Changing a lysozyme minibinder, step by step

The target is lysozyme from Alphaproteobacteria (possibly one domain of it).

Target sequence: MNRRVNGQDDTFVNTQAIRLIKKFEGKSLVPYACPGGYKTIGWGHRVLPYESFVSLTLREAEVLLVHDLQRCGRTLTQLVTVPLERHQEAALLSFLFNVGGGAFQRSTLRMKVNRQEHLDVPYEFHRWVWAKGRKLPGLIARRAVEAACYEGVLF
Binder starting sequence: FDELIDRATARVYAEARKAGVEFFDDGDDEASEDSSSAGETPADRELRARIRRAIREVAEEAR

Folding the sequences together gives this model.
């Protein structure tokens, strides 16, 4: 069951990533419309066209989060080809969860990770703080905590 | 771990507030476009340095 080259196996959920995501994603046990116009539930789960939710229990929200994180984990494995420490993986999972696979794939951050330029990666997190032409304090905080997590400072 | 994240987050908000960053909960949660082409202003560099220092202080206090 140890398929991952960087010391993770596929059945293992990065609990540090879950804690980061829970901190920075709002929780809702009922559907709501996010500012981007998408239906959202749980911890940042974007409701898909084939899904229908009235409400969630806390346990159901946890299950949904784990499934979303596992999907992000598969994307991370596809896009990052070098070994990662657990805290580096957690930071990248939180970032990928927030920015999406397309943005992550195109990022200089990912390119530096794949070149194993780990000392330069924290700076790249700090650059992802803009929405609609403005810096958002919530993104500033999330990127700063993710950067520190990547460095192992919060560990 | 959660307590450490909460303390780090609070310190970041304090530094951003001191730097004059506007605090409204109106933006998308989706990550913004890449802004790297514009470069980092001196004020942005100073804020990043203060934030990094603040988080390191929180981590040291937790040890």
């Amino acid at each position: 069951m140890n398929r991952r080259v960087n010391g993770q196996d596929d059945t293992f959920v990065n609990t540090q990533a879950i804690r980061l995501i829970k901190k920075f994603e709002g929780k809702s046990l009922v559907p709501y419309a996010c500012p981007g116009g998408y239906k959202t539930i749980g911890w940042g789960h974007r409701v898909l066209p084939y899904e229908s939710f009235v409400s969630l229990t806390l346990r159901e929200a946890e299950v949904l989060l784990v499934h979303d994180l596992q999907r992000c984990g598969r994307t991370l494995t596809q896009l990052v080809t070098v070994p990662l420490e657990r805290h580096q993986e957690a930071a990248l999972l939180s970032f990928l969860f927030n920015v999406g696979g397309g943005a992550f794939q195109r990022s200089t951050l990912r390119m530096k990770v794949n070149r194993q330029e780990h000392l330069d990666v924290p700076y790249e997190f700090h650059r992802w703080v803009w929405a609609k032409g403005r810096k958002l304090p919530g993104l500033i905080a999330r990127r700063a905590v993710e950067a520190a997590c990547y460095e192992g400072v919060l560990f | 771990f959660d307590e450490l994240i909460d303390r780090a987050t609070a310190r970041v908000y304090a530094e951003a507030r001191k730097a004059g960053v506007e605090f409204f909960d109106d933006g998308d949660d989706e990550a913004s476009e890449d802004s790297s082409s514009a470069g980092e202003t001196p004020a942005d560099r100073e804020l990043r340095a203060r934030i990094r220092r603040a988080i390191r202080e929180v981590a040291e206090e937790a040890r």

Nothing here was measured in the laboratory: the structures and the effects on binding are all computational predictions.

1. Take the starting design as the reference, the best design so far. Report the expected binding outcome of L to A at position 4 and E to R at position 40. In the reference, L4 on the first helix packs against the target's L154, and E40, in a loop, lies on the target's Y123. Binding is likely much impaired, so the reference stays. The model finds no reliable placement for this variant, so no new contacts can be read. Perhaps alanine is too small to fill leucine's place, though the charge reversal at 40 may share the blame.

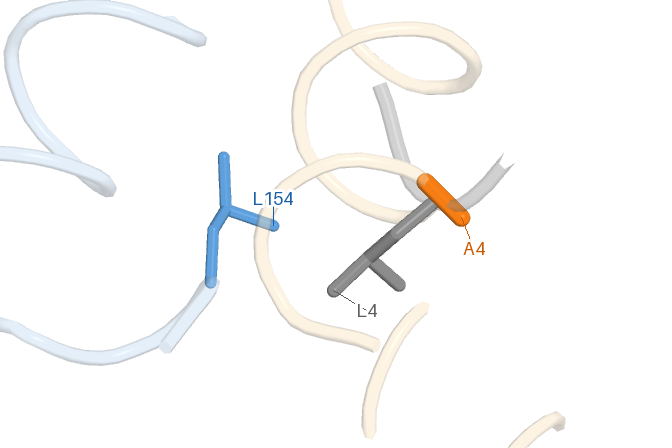
Close-up of L to A at position 4, laid onto the earlier design's pose, with the old side chain gray, the new one orange and the target's L154 blue. Each close-up shows one of several predicted models, with close polar atoms joined by dashes; only those that persist from model to model count as bonds in the text.

2. If D28 and A38 both became S, would you call the result a stronger or weaker binder? D28, on the second helix, rests on the target's P35; A38, in a loop, has no steady contact. Neither: predicted binding is about the same, and the reference is kept. S28 still rests on P35 and S38 still touches nothing steadily, which fits the flat result.

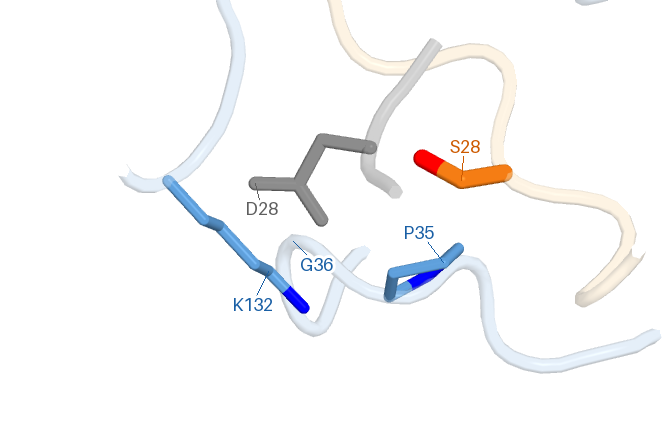
Close-up of D to S at position 28, with the target's P35, G36 and K132.

3. True or false: Y to M at position 13, with D to E at position 44, makes a weaker binder of the target. Y13, on the first helix, packs on the target's P137, G138 and A141; D44, on the third, forms a salt bridge with the target's K135. True, and by a large predicted margin; the reference stands. E44 keeps its salt bridge, while M13 keeps P137 and A141 but loses G138. The likelier cause is the loss of tyrosine's aromatic ring, though the pair was not separated.

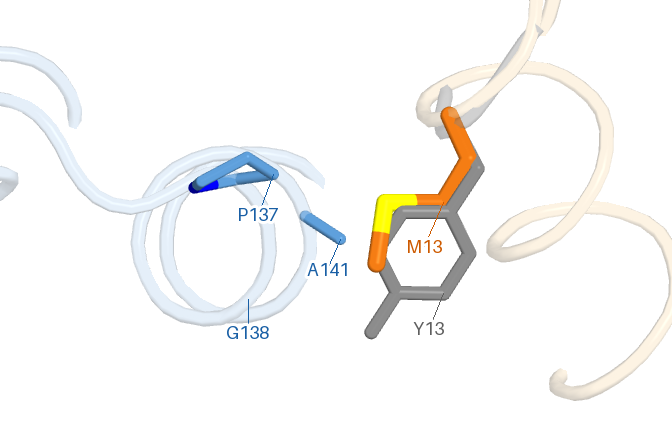
Close-up of Y to M at position 13, with the target's P137, G138 and A141.

4. Does changing I to G at position 55 and R to H at position 56 make this a better binder? Both sit on the third helix. I55 packs on the target's A144, A148 and L154; R56 pairs with the target's E151 and covers V153. No, a far worse one by prediction, and the reference is unchanged. No dependable pose emerges. Glycine has no side chain to bury, and histidine carries positive charge less reliably than arginine, so either change could contribute.

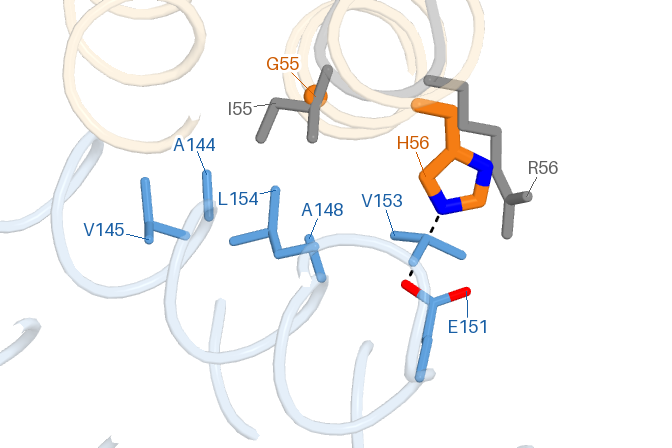
Close-up of I to G at position 55 and R to H at position 56, with the target's A144, V145, A148, E151, V153 and L154.

5. Does putting P at positions 33 and 35, in place of E and S, weaken the interaction between binder and target? In this loop E33 only grazes the target's W130, and S35 has no steady contact. No, the interaction is predicted to tighten, and this variant becomes the reference. P33 now packs on the target's V99 and L139, and P35 on R127 and W128. Nearby, D34 and S36 gain backbone hydrogen bonds with W130 and R127, while S32 gives up its bond to W130. Proline's nonpolar surface probably suits this patch better than what it replaces.

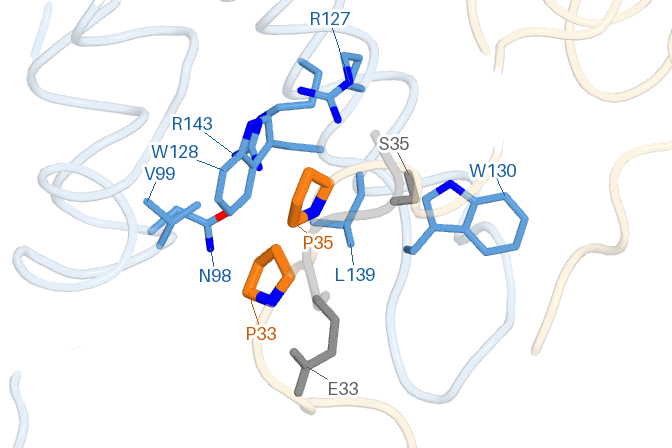
Close-up of E to P at position 33 and S to P at position 35, the old binder laid onto the new pose, with the target's N98, V99, R127, W128, W130, L139 and R143.

6. What is the net effect on binding when the reference is altered by D to I at position 28 and S to M at position 36? D28 now makes only light contact with the target's P35 and K132, and S36 bonds to R127 through its backbone. No net effect is predicted, and the reference remains. I28 packs on the target's K132, R134 and L136, and M36 adds packing on R127 while keeping its backbone bonds. The extra contacts bring no predicted gain, and the contacts alone do not say why.

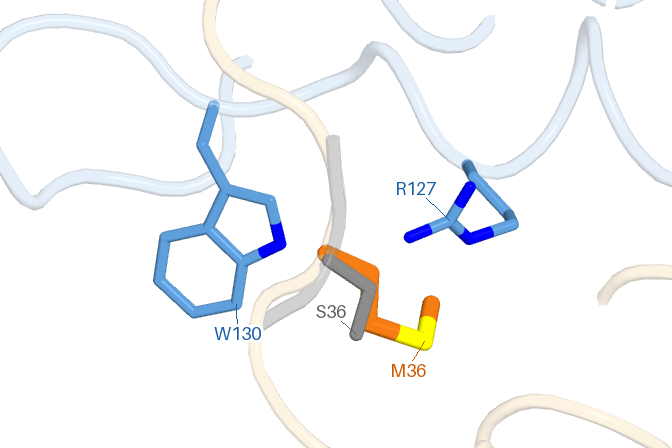
Close-up of S to M at position 36, with the target's R127 and W130.

7. Report the expected binding outcome of D to S at position 6 and E to D at position 22. D6, on the first helix, forms a salt bridge with the target's K23; E22, in a loop, lightly meets K135 and P137. Binding is likely impaired, and the reference holds. S6 scarcely reaches K23 and D22 sits much as E22 did, while P33 loses V99 and L139. Serine has no charge to offer lysine, which is a plausible reason.

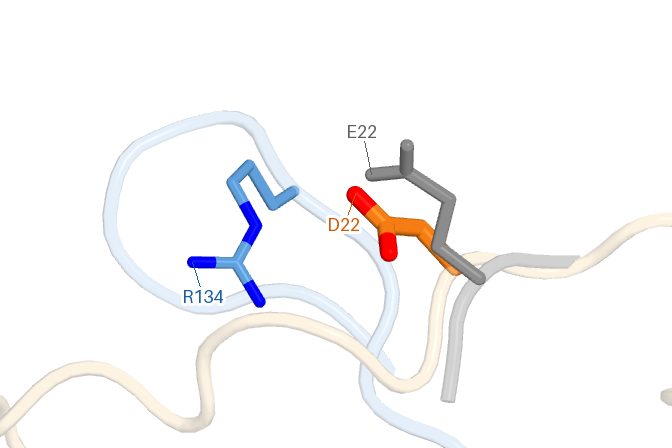
Close-up of E to D at position 22, with the target's R134.

8. If A8 became M and E22 became P, would the result be a stronger or weaker binder? A8, on the first helix, lies lightly against the target's V145 and L154, and E22 grazes K135 and P137. Weaker, by a wide predicted margin; the reference is retained. The variant has no trustworthy pose. Methionine may be too bulky where alanine fits closely, but proline at 22 could equally be at fault.

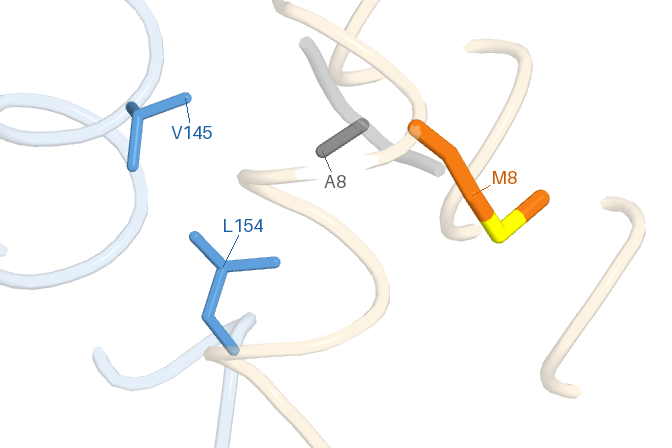
Close-up of A to M at position 8, laid onto the earlier design's pose, with the target's V145 and L154.

9. True or false: V to L at position 12 together with Y to F at position 13 makes the binder weaker. V12 packs on the target's I140, A141 and A144, next to Y13 on P137, G138 and A141. True, it is predicted to become much weaker, and the reference stays. The model settles on no clear pose. Leucine is larger than valine, and phenylalanine lacks tyrosine's hydroxyl; which matters more cannot be told.

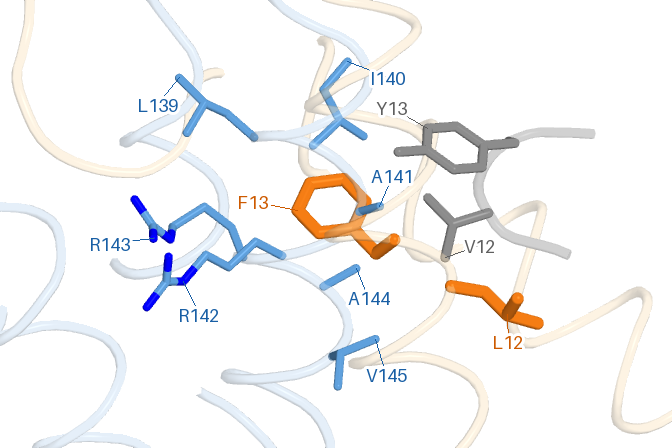
Close-up of V to L at position 12 and Y to F at position 13, laid onto the earlier design's pose, with the target's L139, I140, A141, R142, R143, A144 and V145.

10. Does F to V at position 23, with A to E at position 31, make a better binder? F23 packs on the target's P137 and A31 on K132, both from loops. No, a worse one is predicted, so the reference carries on. V23 still meets P137, but E31 holds no steady contact, despite the lysine nearby. Valine's smaller, non-aromatic surface may also cost something.

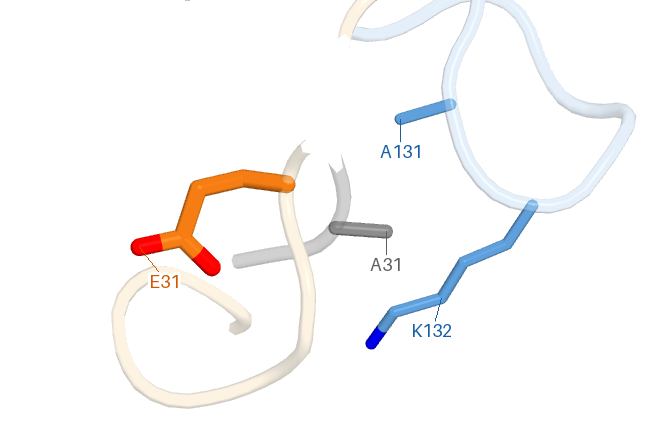
Close-up of A to E at position 31, with the target's A131 and K132.

11. Does swapping E22 for D and D44 for E weaken the interaction? E22 touches the target's K135 and P137 lightly, and D44 forms a salt bridge with K135. Yes, weaker binding is predicted, and the reference is kept. E44 keeps the salt bridge and also packs on K135. The losses lie elsewhere: P33 leaves V99 and L139, and A31 trades K132 for L139. Why such mild changes should disturb that loop is not clear from the contacts.

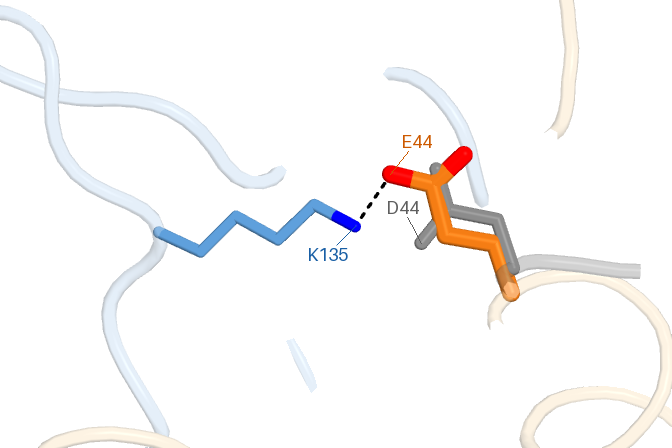
Close-up of D to E at position 44, with the target's K135.

12. What is the net effect on binding of L to F at position 4 and E to M at position 22? L4 packs on the target's L154, and E22 grazes K135 and P137. A large net loss is predicted; the reference stands. F4 reaches both V153 and L154, and M22 only brushes I140, but the binder sits in a different pose. Phenylalanine's bulk may not fit the original arrangement, though M22 could also be involved.

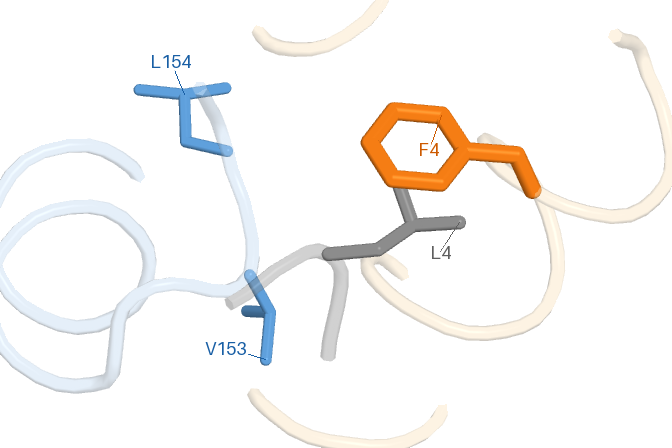
Close-up of L to F at position 4, the old binder laid onto the new pose, with the target's V153 and L154.

13. Report the expected binding outcome of G to S at position 27 and P to S at position 35. G27, on the second helix, lightly touches the target's P35, while the binder's own P35 packs on R127 and W128. Binding is likely impaired, and the reference remains. S35 only grazes W130, S27 has no steady contact, and P33 loses V99 and L139. Serine is smaller and more polar than proline, which probably suits this patch less well.

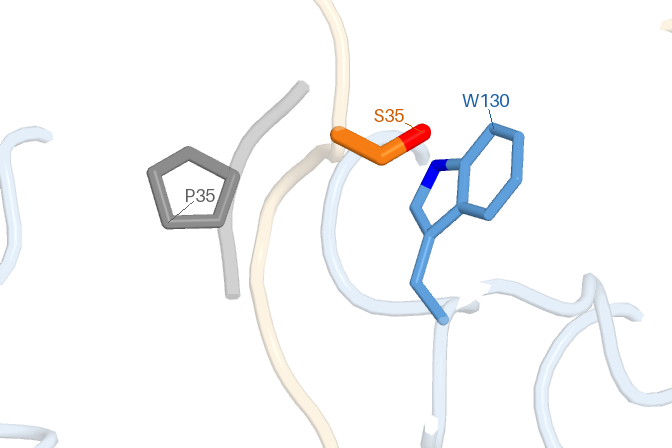
Close-up of P to S at position 35, the old binder laid onto the new pose, with the target's W130.

14. If D2 became N and S32 became T, would you call the result a stronger or weaker binder? D2, at the start of the first helix, forms a salt bridge with the target's R19; S32, in the loop, just meets W130 and A131. Stronger, by prediction, and this variant becomes the reference. N2 barely touches R19, and T32 sits as S32 did. The gain comes despite a lost salt bridge, and the contacts do not explain it.

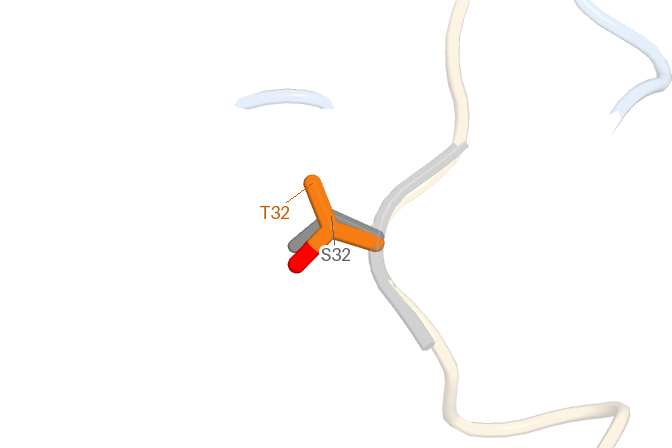
Close-up of S to T at position 32, where no target residue is close enough to be drawn.

15. True or false: A to M at position 16 and A to P at position 31 make the binder weaker. A16, on the first helix, has no steady contact; A31 packs on the target's K132. True, weaker binding is predicted, and the reference is unchanged. M16 gains P137 and I140, and P31 gains V99 and L139. However, V12 loses I140 and A144, and Y13 loses G138. The bulkier M16 may be crowding its neighbors.

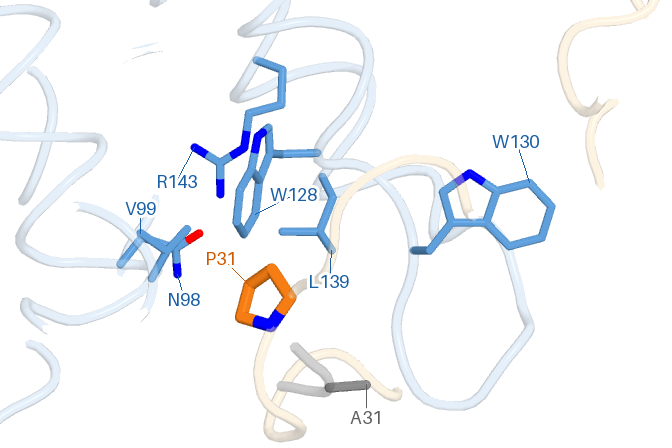
Close-up of A to P at position 31, the old binder laid onto the new pose, with the target's N98, V99, W128, W130, L139 and R143.

16. Does Y to P at position 13, with R to Q at position 48, make a better binder? Y13 packs on the target's P137, G138 and A141; R48, on the third helix, covers Y123 and H126. No, a far worse one is predicted, and the reference stays. Q48 keeps both contacts, but P13 keeps none. Proline is a poor fit within a helix and has no aromatic ring, so it is the likelier culprit.

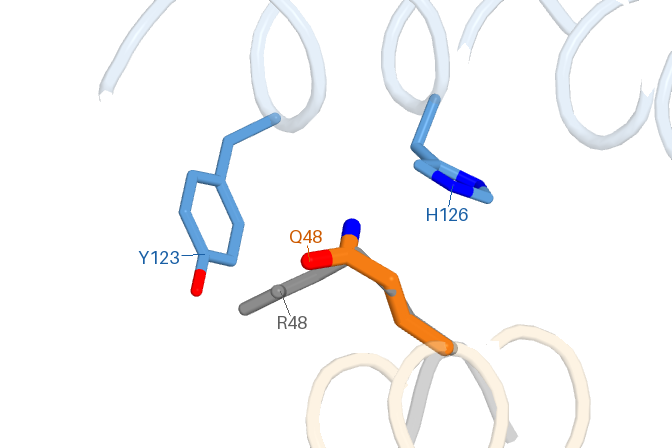
Close-up of R to Q at position 48, with the target's Y123 and H126.

17. Does A to K at position 31, with P to F at position 33, weaken the interaction? A31 packs on the target's K132, and P33 on V99 and L139. Yes, the interaction is predicted to weaken, so the reference is retained. K31 only skims N98 and A131, and F33 shifts to A131. A second positive charge near K132 is probably unwelcome, though F33 also abandons its predecessor's contacts.

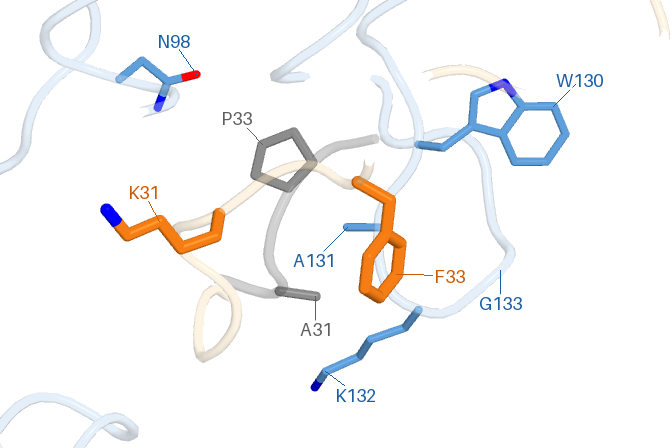
Close-up of A to K at position 31 and P to F at position 33, the old binder laid onto the new pose, with the target's N98, W130, A131, K132 and G133.

18. What is the net effect of I to V at position 5 and D to P at position 34? I5 packs on the target's L20 and K23; D34 packs on W130 and shares a backbone hydrogen bond with it. A net loss in binding is predicted, and the reference holds. V5 meets K23, F24 and V145 but not L20, while P34 packs on R127 and W128 without the W130 bond. Losing that bond is one plausible cost.

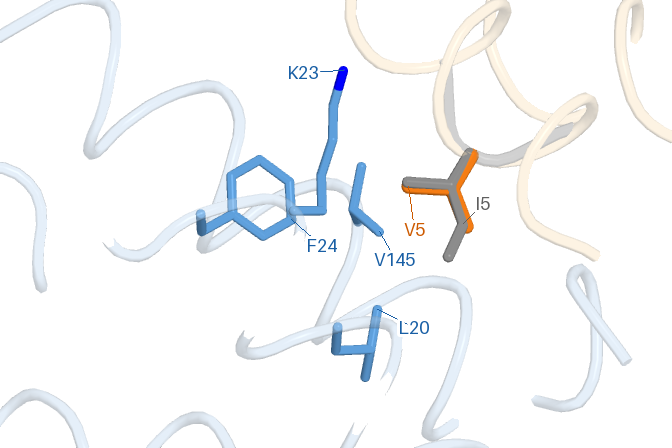
Close-up of I to V at position 5, with the target's L20, K23, F24 and V145.

19. Report the expected binding outcome of changing both D28 and P35 to S. D28 lightly touches the target's A131, K132 and L136, and the binder's P35 packs on R127 and W128. Binding is likely impaired, and the reference is not replaced. S35 only brushes R127, S28 shifts to light contact with F24, E25 and G26, and P33 loses V99. Again, serine offers less nonpolar surface than proline at 35.

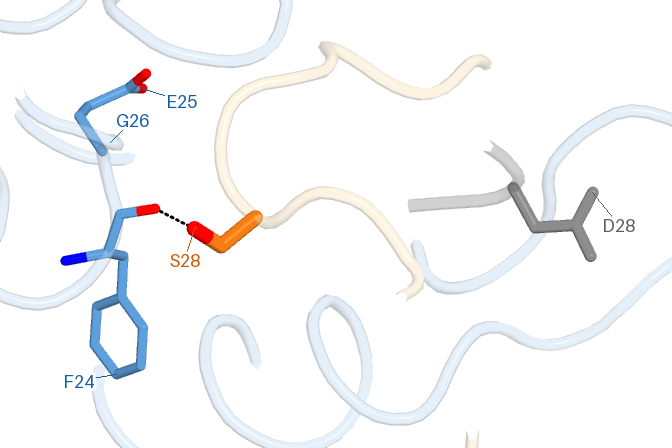
Close-up of D to S at position 28, the old binder laid onto the new pose, with the target's F24, E25 and G26.

The best design overall is therefore the reference set at step 14. It carries N2, T32, P33 and P35, and is predicted to bind far better than the starting design.

Final binder sequence: FNELIDRATARVYAEARKAGVEFFDDGDDEATPDPSSAGETPADRELRARIRRAIREVAEEAR

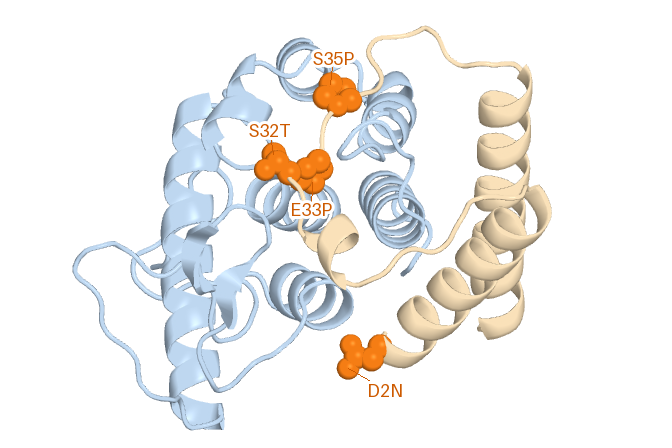
The whole final complex, with the target pale blue, the binder pale orange, and the side chains that differ from the start shown as orange spheres.

What does this target want from a binder? On the first helix, the predictions favor nonpolar side chains of the present size: L4 on the target's L154, I5 on L20 and K23, and V12 on I140, A141 and A144. Y13 should stay tyrosine, since M, F and P all came with large predicted losses, although always beside a second change. D6 is worth keeping as an acidic partner for K23. On the third helix, I55 supplies nonpolar packing and R56 a positive charge for E151, but they were changed only together. D44 meets K135, and glutamate there can keep the salt bridge.

In the loop, the predictions favor proline at 33 and 35, against V99 and L139 and against R127 and W128. The two arrived together, but serine at 35 came with a loss twice, with different partners. Small A31 looks preferable to E, P or K, and D34 to proline, again with the doubt that paired changes leave. Position 28 seems permissive: S and I were each neutral once, and the loss at step 19 also involved P35. Every change at E22 accompanied a loss, but none was tried alone. The benefit of N2 and T32 is shared and unexplained.

Things to avoid are trimming or enlarging the packed positions on the first helix, placing proline within it, and trading the loop's prolines for polar residues. Added contacts alone are no guarantee of a better prediction, as steps 6 and 15 show.